Mutating a nanobody against a DUF433 domain-containing protein

A tyrosine on one of the target's helices marks the middle of this binding site, with an arginine farther along the helix and a short hairpin alongside. The target is a DUF433 domain-containing protein from the Terrabacteria group. All structures and binding effects here are computed, and none has been measured.

Target sequence: MALTVAPERVPLEPDAHGALRVAGTRIPLDTVIAAFNQGASPEEIALSYPSLELADIYAIIAYYLRHRPTVDAYLEAQDRLAQEARERYGVNETSRQIRERLLARRLAD

Starting nanobody: QVQLQESGGGLVQPGGSLRLSCAASGTINSNRSYGWYRQAPGKERELVASIYAGDIIYYAESVEGRFTISRDNVKNTLYLQMNSLKPEDTAMYYCRDYYHDSWGQGTQVTVSS

This is the structural model for those sequences.
């Protein structure tokens, strides 16, 4: 049986929240590209994230290298969304607000 | 709160084309993600196409090469161009704004001879 030389899909899938994940996993595209940009090899990434297949990591990095402006714009937009969430919820709602809610529940019980 | 309204559905023969539109009450934003979903009777709602920040586009395998998602930031409209329609494309089609977790009411597409 001959192997046809044909395009393969990049192993990315949408999640339910408008972001891209590595297919069959919950690992964001952001995580793979950030690790790569910090100098990690695909093999090192696979060791750090056992749910990722090495072939998928290589495919995603190749896609990134061919489409840097597009993927960088996506990553920048994801960073802005994360920054907006931190400003609204993260820094000051953490332990203090959780503690206040727990105390209120004790009084109600 | 963003309101979304789909239009452009209808009855079409196999091999035909339709263009769906999704008008948003807010801004269609190039820094946000949007999608088209569909639901056939008795089936779960499934993703058809998404457009992400940076104009990364995803298509379900069943529609790849036949459907094209796009957006017009001036008209605040998301589009789905549907070519080479098949009976299995028959469904209610919905647009979605992921940031606001908002859905439109849907537009029916029926493909039959």
């Amino acid at each position: 049986m001959a192997l046809t030389v044909a395009p393969e899909r990049v192993p990315l899938e949408p999640d339910a929240h408008g972001a891209l994940r590595v297919a069959g996993t919950r690992i964001p595209l952001d995580t793979v590209i950030a690790a790569f940009n910090q100098g990690a090899s695909p093999e090192e990434i696979a060791l750090s994230y056992p749910s990722l297949e090495l072939a998928d990591i290589y495919a995603i990095i190749a896609y990134y290298l061919r489409h840097r402006p597009t993927v960088d714009a996506y990553l920048e937009a994801q960073d802005r969304l994360a920054q907006e969430a931190r400003e609204r919820y993260g820094v000051n709602e953490t332990s203090r607000q959780i503690r206040e809610r727990l105390l209120a529940r004790r009084l109600a019980d | 709160q963003v309101q979304l309204q789909e239009s452009g559905g209808g009855l079409v023969q196999p091999g035909g084309s339709l263009r769906l539109s999704c008008a948003a009450s807010g801004t269609i934003n190039s820094n946000r993600s949007y999608g088209w979903y569909r639901q056939a009777p008795g089936k779960e709602r499934e993703l058809v196409a998404s457009i992400y920040a940076g104009d990364i586009i995803y298509y379900a395998e069943s529609v790849e090469g036949r459907f094209t998602i796009s957006r017009d930031n001036v008209k605040n409209t998301l589009y789905l161009q549907m070519n080479s329609l098949k009976p299995e494309d028959t469904a209610m089609y919905y647009c979605r704004d992921y940031y606001h977790d908002s859905w439109g009411q849907g537009t029916q597409v029926t493909v039959s001879s």

Numbering runs sequentially along each chain and follows no antibody scheme. Each step mutates the incumbent, the best nanobody so far.

The first step is p.Ala53Val in CDR2, where the alanine only grazes target Tyr74 and Ala77. Predicted affinity decreases. Valine packs against Ala77, but binder Asn31 and Ser33 lose their hydrogen bonds to the target, suggesting that the added bulk disturbs CDR1.

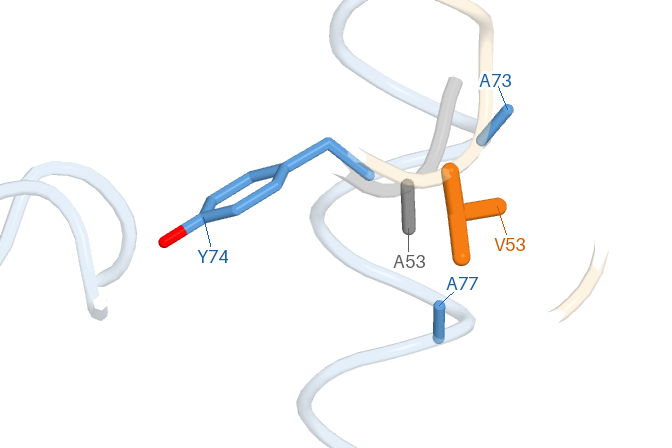
The p.Ala53Val site beside target Ala73, Tyr74 and Ala77, with the old side chain gray, the new one orange and target residues blue. Each close-up shows one of several predicted models, with close polar atoms joined by dashes; some don't hold up in repeat predictions, and the text doesn't count them.

Again from the starting design, p.Asn31Asp changes a CDR1 asparagine that hydrogen-bonds to target Arg80. The mutation is predicted to boost binding and is carried forward. Aspartate forms a salt bridge with Arg80 and rests against target Ala77. It probably helps by adding a complementary charge with almost no change of shape.

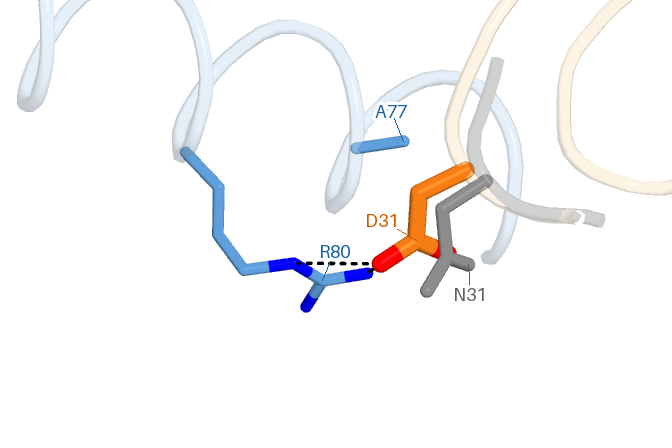
The p.Asn31Asp site with target Ala77 and Arg80.

In CDR2, p.Ile56Val shortens a side chain nestled among target Leu20, Thr70, Val71 and Tyr74. The variant scores far below the incumbent. Valine retains only Thr70, and CDR1 loses contacts too. Isoleucine's extra carbon seems necessary to fill this largely hydrophobic pocket between hairpin and helix.

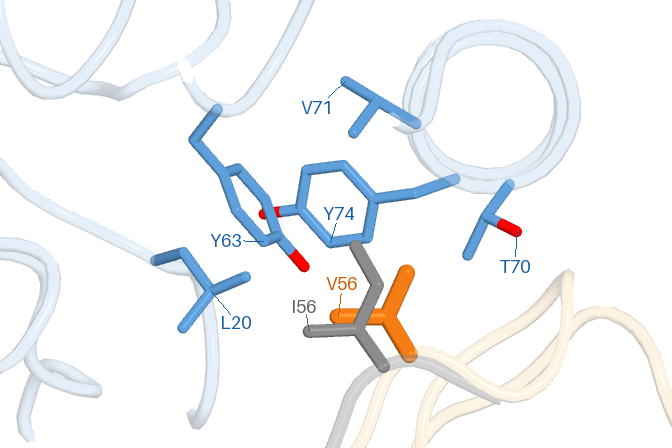
The p.Ile56Val site among target Leu20, Thr70, Val71 and Tyr74.

The pair p.Asp31Tyr + p.Tyr52Ala replaces the aspartate bridging to target Arg80 and a CDR2 tyrosine lying against target Gly18, Ala19, Leu20 and Tyr74. Together they are computed to be unfavorable. Binder Tyr31 touches Ala77 and Arg80 without a charge pair, and Ala52 reaches only Tyr74. New contacts elsewhere, including a salt bridge from binder Arg32 to target Glu84, apparently fail to compensate, though either mutation could be responsible.

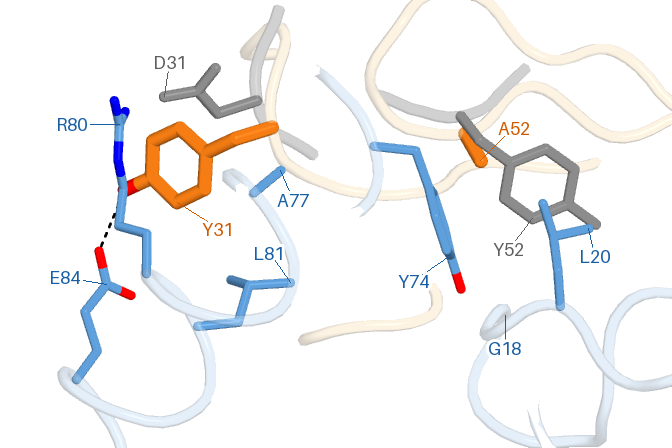
The p.Asp31Tyr + p.Tyr52Ala sites with target Gly18, Leu20, Tyr74, Ala77 and Arg80.

In CDR3, p.Tyr98Ala + p.Tyr99Phe alters two tyrosines. The first covers target Ala16, His17 and Gly18, while the second touches target Leu81 and hydrogen-bonds to Glu84. Predicted affinity decreases. Both replacements merely brush the target, mostly near its C terminus, so the missing ring, the missing hydroxyl or both may matter.

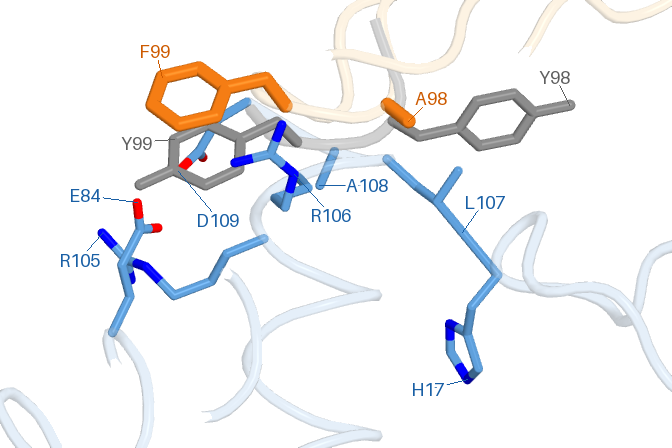
The p.Tyr98Ala + p.Tyr99Phe sites with target His17, Glu84 and Arg105 through Asp109.

Next, p.Ala53Val returns, now alongside Asp31, with the alanine lightly touching target Ala73, Tyr74 and Ala77. It is predicted to diminish binding. Valine meets Ala73 and Ala77, but binder Asp31 loses Ala77 and binder Ser33 lets go of target Gly18. Once more, local packing seems to come at CDR1's expense.

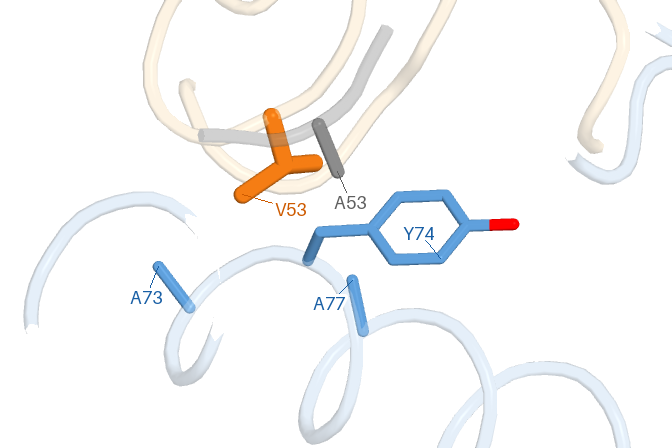
The p.Ala53Val site facing target Ala73, Tyr74 and Ala77.

The step p.Ser33Ala + p.Tyr58Leu changes a CDR1 serine hydrogen-bonded to the backbone of target Gly18 and a CDR2 tyrosine resting on target Pro14. Predicted affinity increases, and both mutations join the incumbent. Ala33 still touches Gly18 without the hydrogen bond, Leu58 meets target Leu12 and Leu20, and binder Tyr52 and Tyr98 now reach Pro14. Nonpolar packing around the hairpin may improve, but neither mutation can be credited alone.

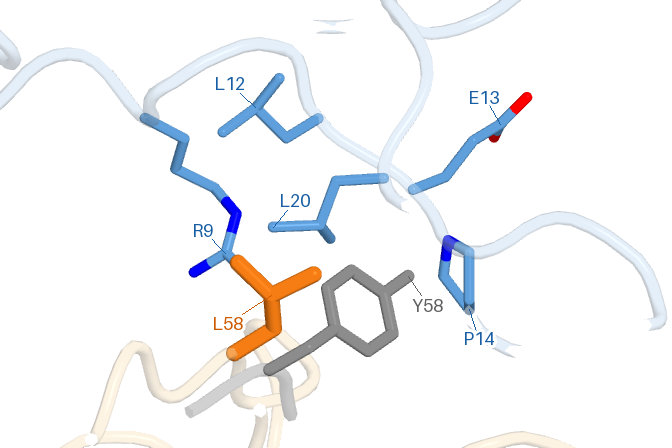
The p.Tyr58Leu site with target Leu12, Pro14 and Leu20.

With p.Leu58Gly + p.Tyr98Trp, the binder gives up the leucine against target Leu12 and Leu20 and enlarges the ring over target Pro14, His17 and Gly18. This is computed to be strongly unfavorable. No reliable bound arrangement emerges, so lost packing and crowding at the hairpin are only possibilities.

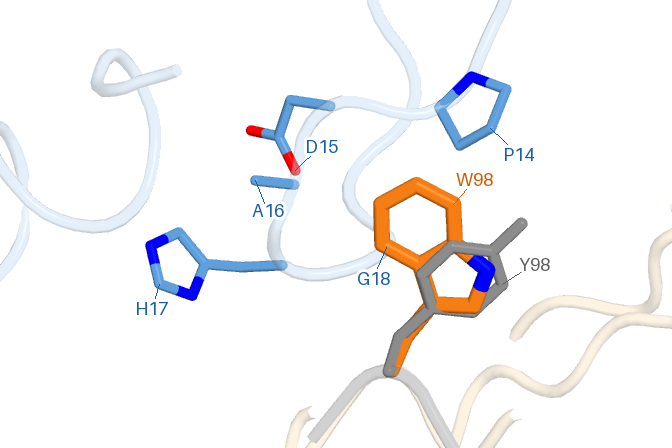
The p.Tyr98Trp site, with the variant laid onto the earlier design's pose, beside target Pro14 through Gly18.

On its own, p.Tyr98Ser swaps that same ring over target Pro14, His17 and Gly18 for a small polar group. The design scores below the incumbent. Serine only skims the hairpin turn, presumably because it is too short to cover it.

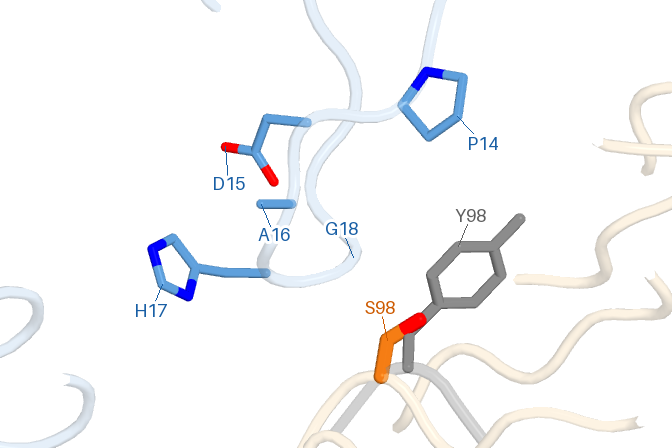
The p.Tyr98Ser site with target Pro14 through Gly18.

Then p.Tyr98Ala puts a small nonpolar group in place of the tyrosine on the hairpin. Predicted affinity decreases here too. Alanine hardly reaches the turn, although binder Leu58 gains target Glu13 and binder Tyr99 gains target Leu81. With both small residues falling short, the ring's broad surface looks important.

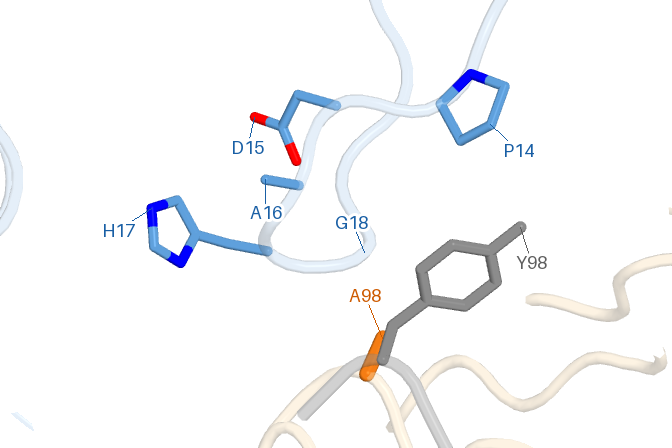
The p.Tyr98Ala site with target Pro14 through Gly18.

Nearby in CDR3, p.Arg96Ile removes an arginine that hydrogen-bonds to the backbone of target Ala16. The change is computed to be unfavorable. Isoleucine makes no lasting contact with the target, likely because it has neither arginine's reach nor its hydrogen-bond donors.

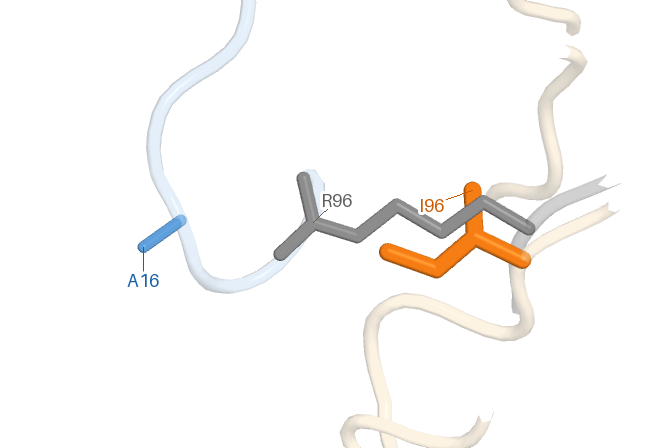
The p.Arg96Ile site with target Ala16.

Back in CDR2, p.Ala53Ile + p.Gly54Pro replaces an alanine now packed against target Tyr74 and a glycine that grazes target Thr70, Ala73 and Tyr74. Predicted affinity decreases sharply. The nanobody cannot be placed with confidence, so contacts offer no explanation. Extra bulk beside the helix or proline's restricted backbone could be at fault.

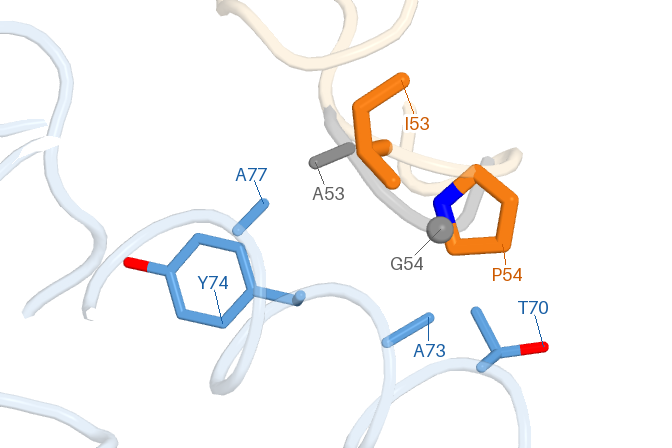
The p.Ala53Ile + p.Gly54Pro sites with target Thr70, Ala73, Tyr74 and Ala77.

The mutation p.Leu58Phe substitutes a ring for the leucine touching target Leu12 and Leu20. Predicted affinity is essentially unchanged, and leucine stays. Phenylalanine sits on target Pro14, as the original tyrosine did, while binder Tyr52 and Tyr98 trade Pro14 for other hairpin contacts. The two packing arrangements appear roughly equivalent.

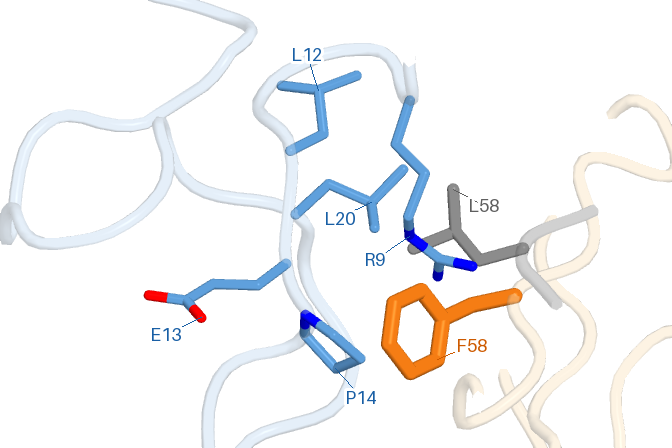
The p.Leu58Phe site with target Leu12, Pro14 and Leu20.

At the center of the interface, p.Tyr52His changes the ring that contacts target Pro14, Gly18, Leu20 and Tyr74. The variant scores above the incumbent and replaces it. Histidine keeps those partners and adds a hydrogen bond to the Gly18 backbone, while binder Leu58 picks up target Glu13. The smaller ring plausibly satisfies a polar backbone group without giving up packing.

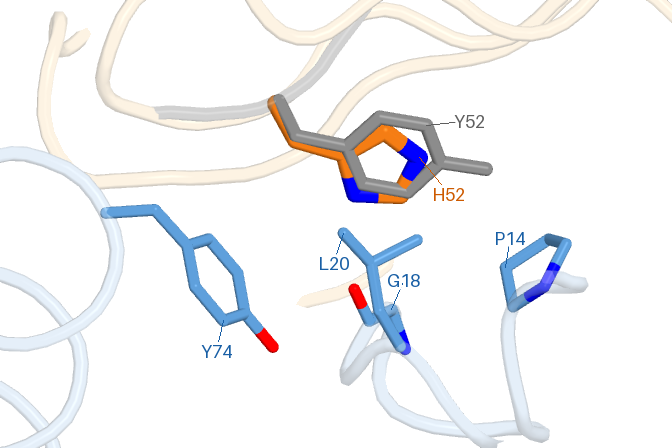
The p.Tyr52His site among target Pro14, Gly18, Leu20 and Tyr74.

The combination p.Ala53Phe + p.Arg96Trp puts large aromatics in place of the alanine against target Tyr74 and the arginine bonded to target Ala16. It is predicted to diminish binding greatly. No dependable model of the complex results, though the outcome fits earlier signs that position 53 has little room and that the arginine is useful.

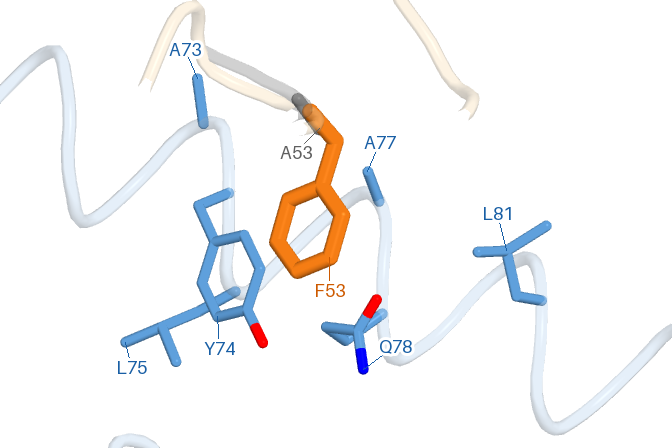
The p.Ala53Phe site, with the variant laid onto the earlier design's pose, near target Ala73, Tyr74 and Ala77.

Next, p.Ile56Arg introduces a long, charged side chain where isoleucine contacts target Leu20, Thr70, Val71 and Tyr74. The design scores far below the incumbent. Its placement on the target is uncertain, but burying a charge among these residues would probably be costly.

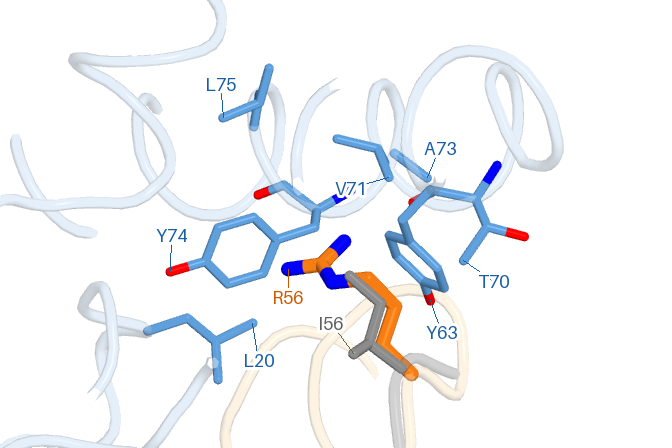
The p.Ile56Arg site, with the variant laid onto the earlier design's pose, among target Leu20, Thr70, Val71 and Tyr74.

With p.Ile56His, a polar ring replaces the isoleucine in that same pocket. Predicted affinity decreases steeply. The nanobody shifts, histidine touches target Thr70 and hydrogen-bonds to target Tyr63, and binder Tyr99 loses a hydrogen bond that it makes to target Arg88 in the incumbent. A new polar contact seems a poor substitute for a snug hydrophobic fit.

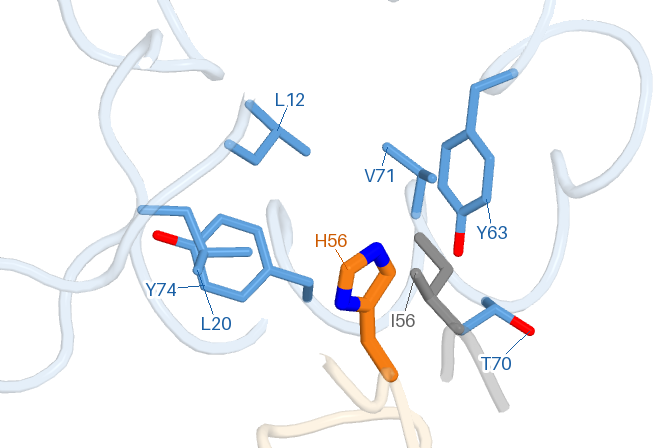
The p.Ile56His site with target Leu20, Tyr63, Thr70 and Tyr74.

The mutation p.Gly54Lys adds a positive side chain where glycine lightly touches target Thr70, Ala73 and Tyr74. It is computed to be unfavorable. Lysine lies against Ala73 but comes close to the positive target Arg80, while binder His52 and Ile56 lose packing with target Gly18 and Val71, respectively. Repulsion and a disturbed CDR2 may both contribute.

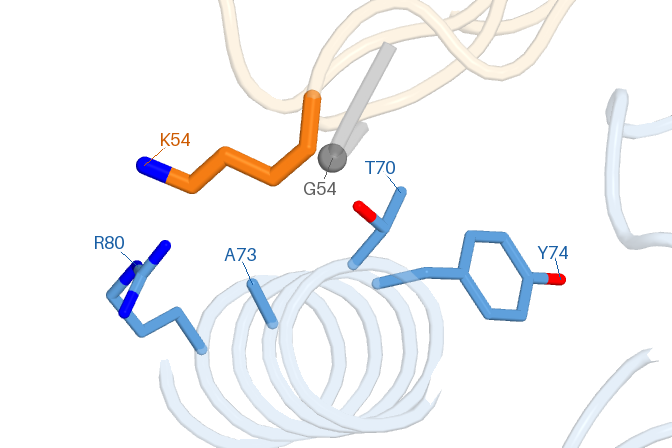
The p.Gly54Lys site with target Thr70, Ala73, Tyr74 and Arg80.

The best design overall carries p.Asn31Asp + p.Ser33Ala + p.Tyr52His + p.Tyr58Leu. Its predicted affinity is far above that of the starting nanobody, and its interface is modelled with confidence.

Final nanobody: QVQLQESGGGLVQPGGSLRLSCAASGTINSDRAYGWYRQAPGKERELVASIHAGDIILYAESVEGRFTISRDNVKNTLYLQMNSLKPEDTAMYYCRDYYHDSWGQGTQVTVSS

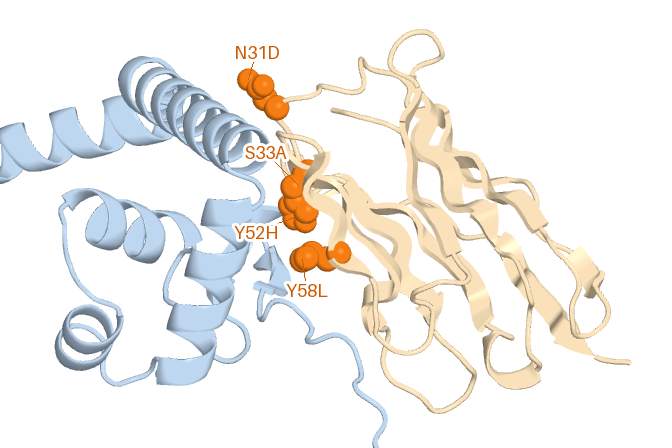
The whole final complex, with the target pale blue, the binder pale orange and the side chains that differ from the start as orange spheres.

The predictions favor a binder whose CDR2 fits closely between the target's hairpin and helix. Position 56 is best served by isoleucine against target Leu20, Thr70, Val71 and Tyr74, and position 52 by a histidine that both packs and hydrogen-bonds to target Gly18. Leucine and phenylalanine do about equally well at 58. Alanine at 33 is compatible with this interface, though its own contribution is untested.

Around that core, the predictions favor aspartate at 31 opposite target Arg80, arginine at 96 reaching the backbone of target Ala16, and tyrosine at 98 covering the hairpin turn. Binder Tyr99 contacts target Leu81 and Arg88, but is never mutated alone. The changes to avoid are a shorter, polar or charged residue at 56, added bulk at 53, a small residue at 98, and a positive side chain at 54 near target Arg80.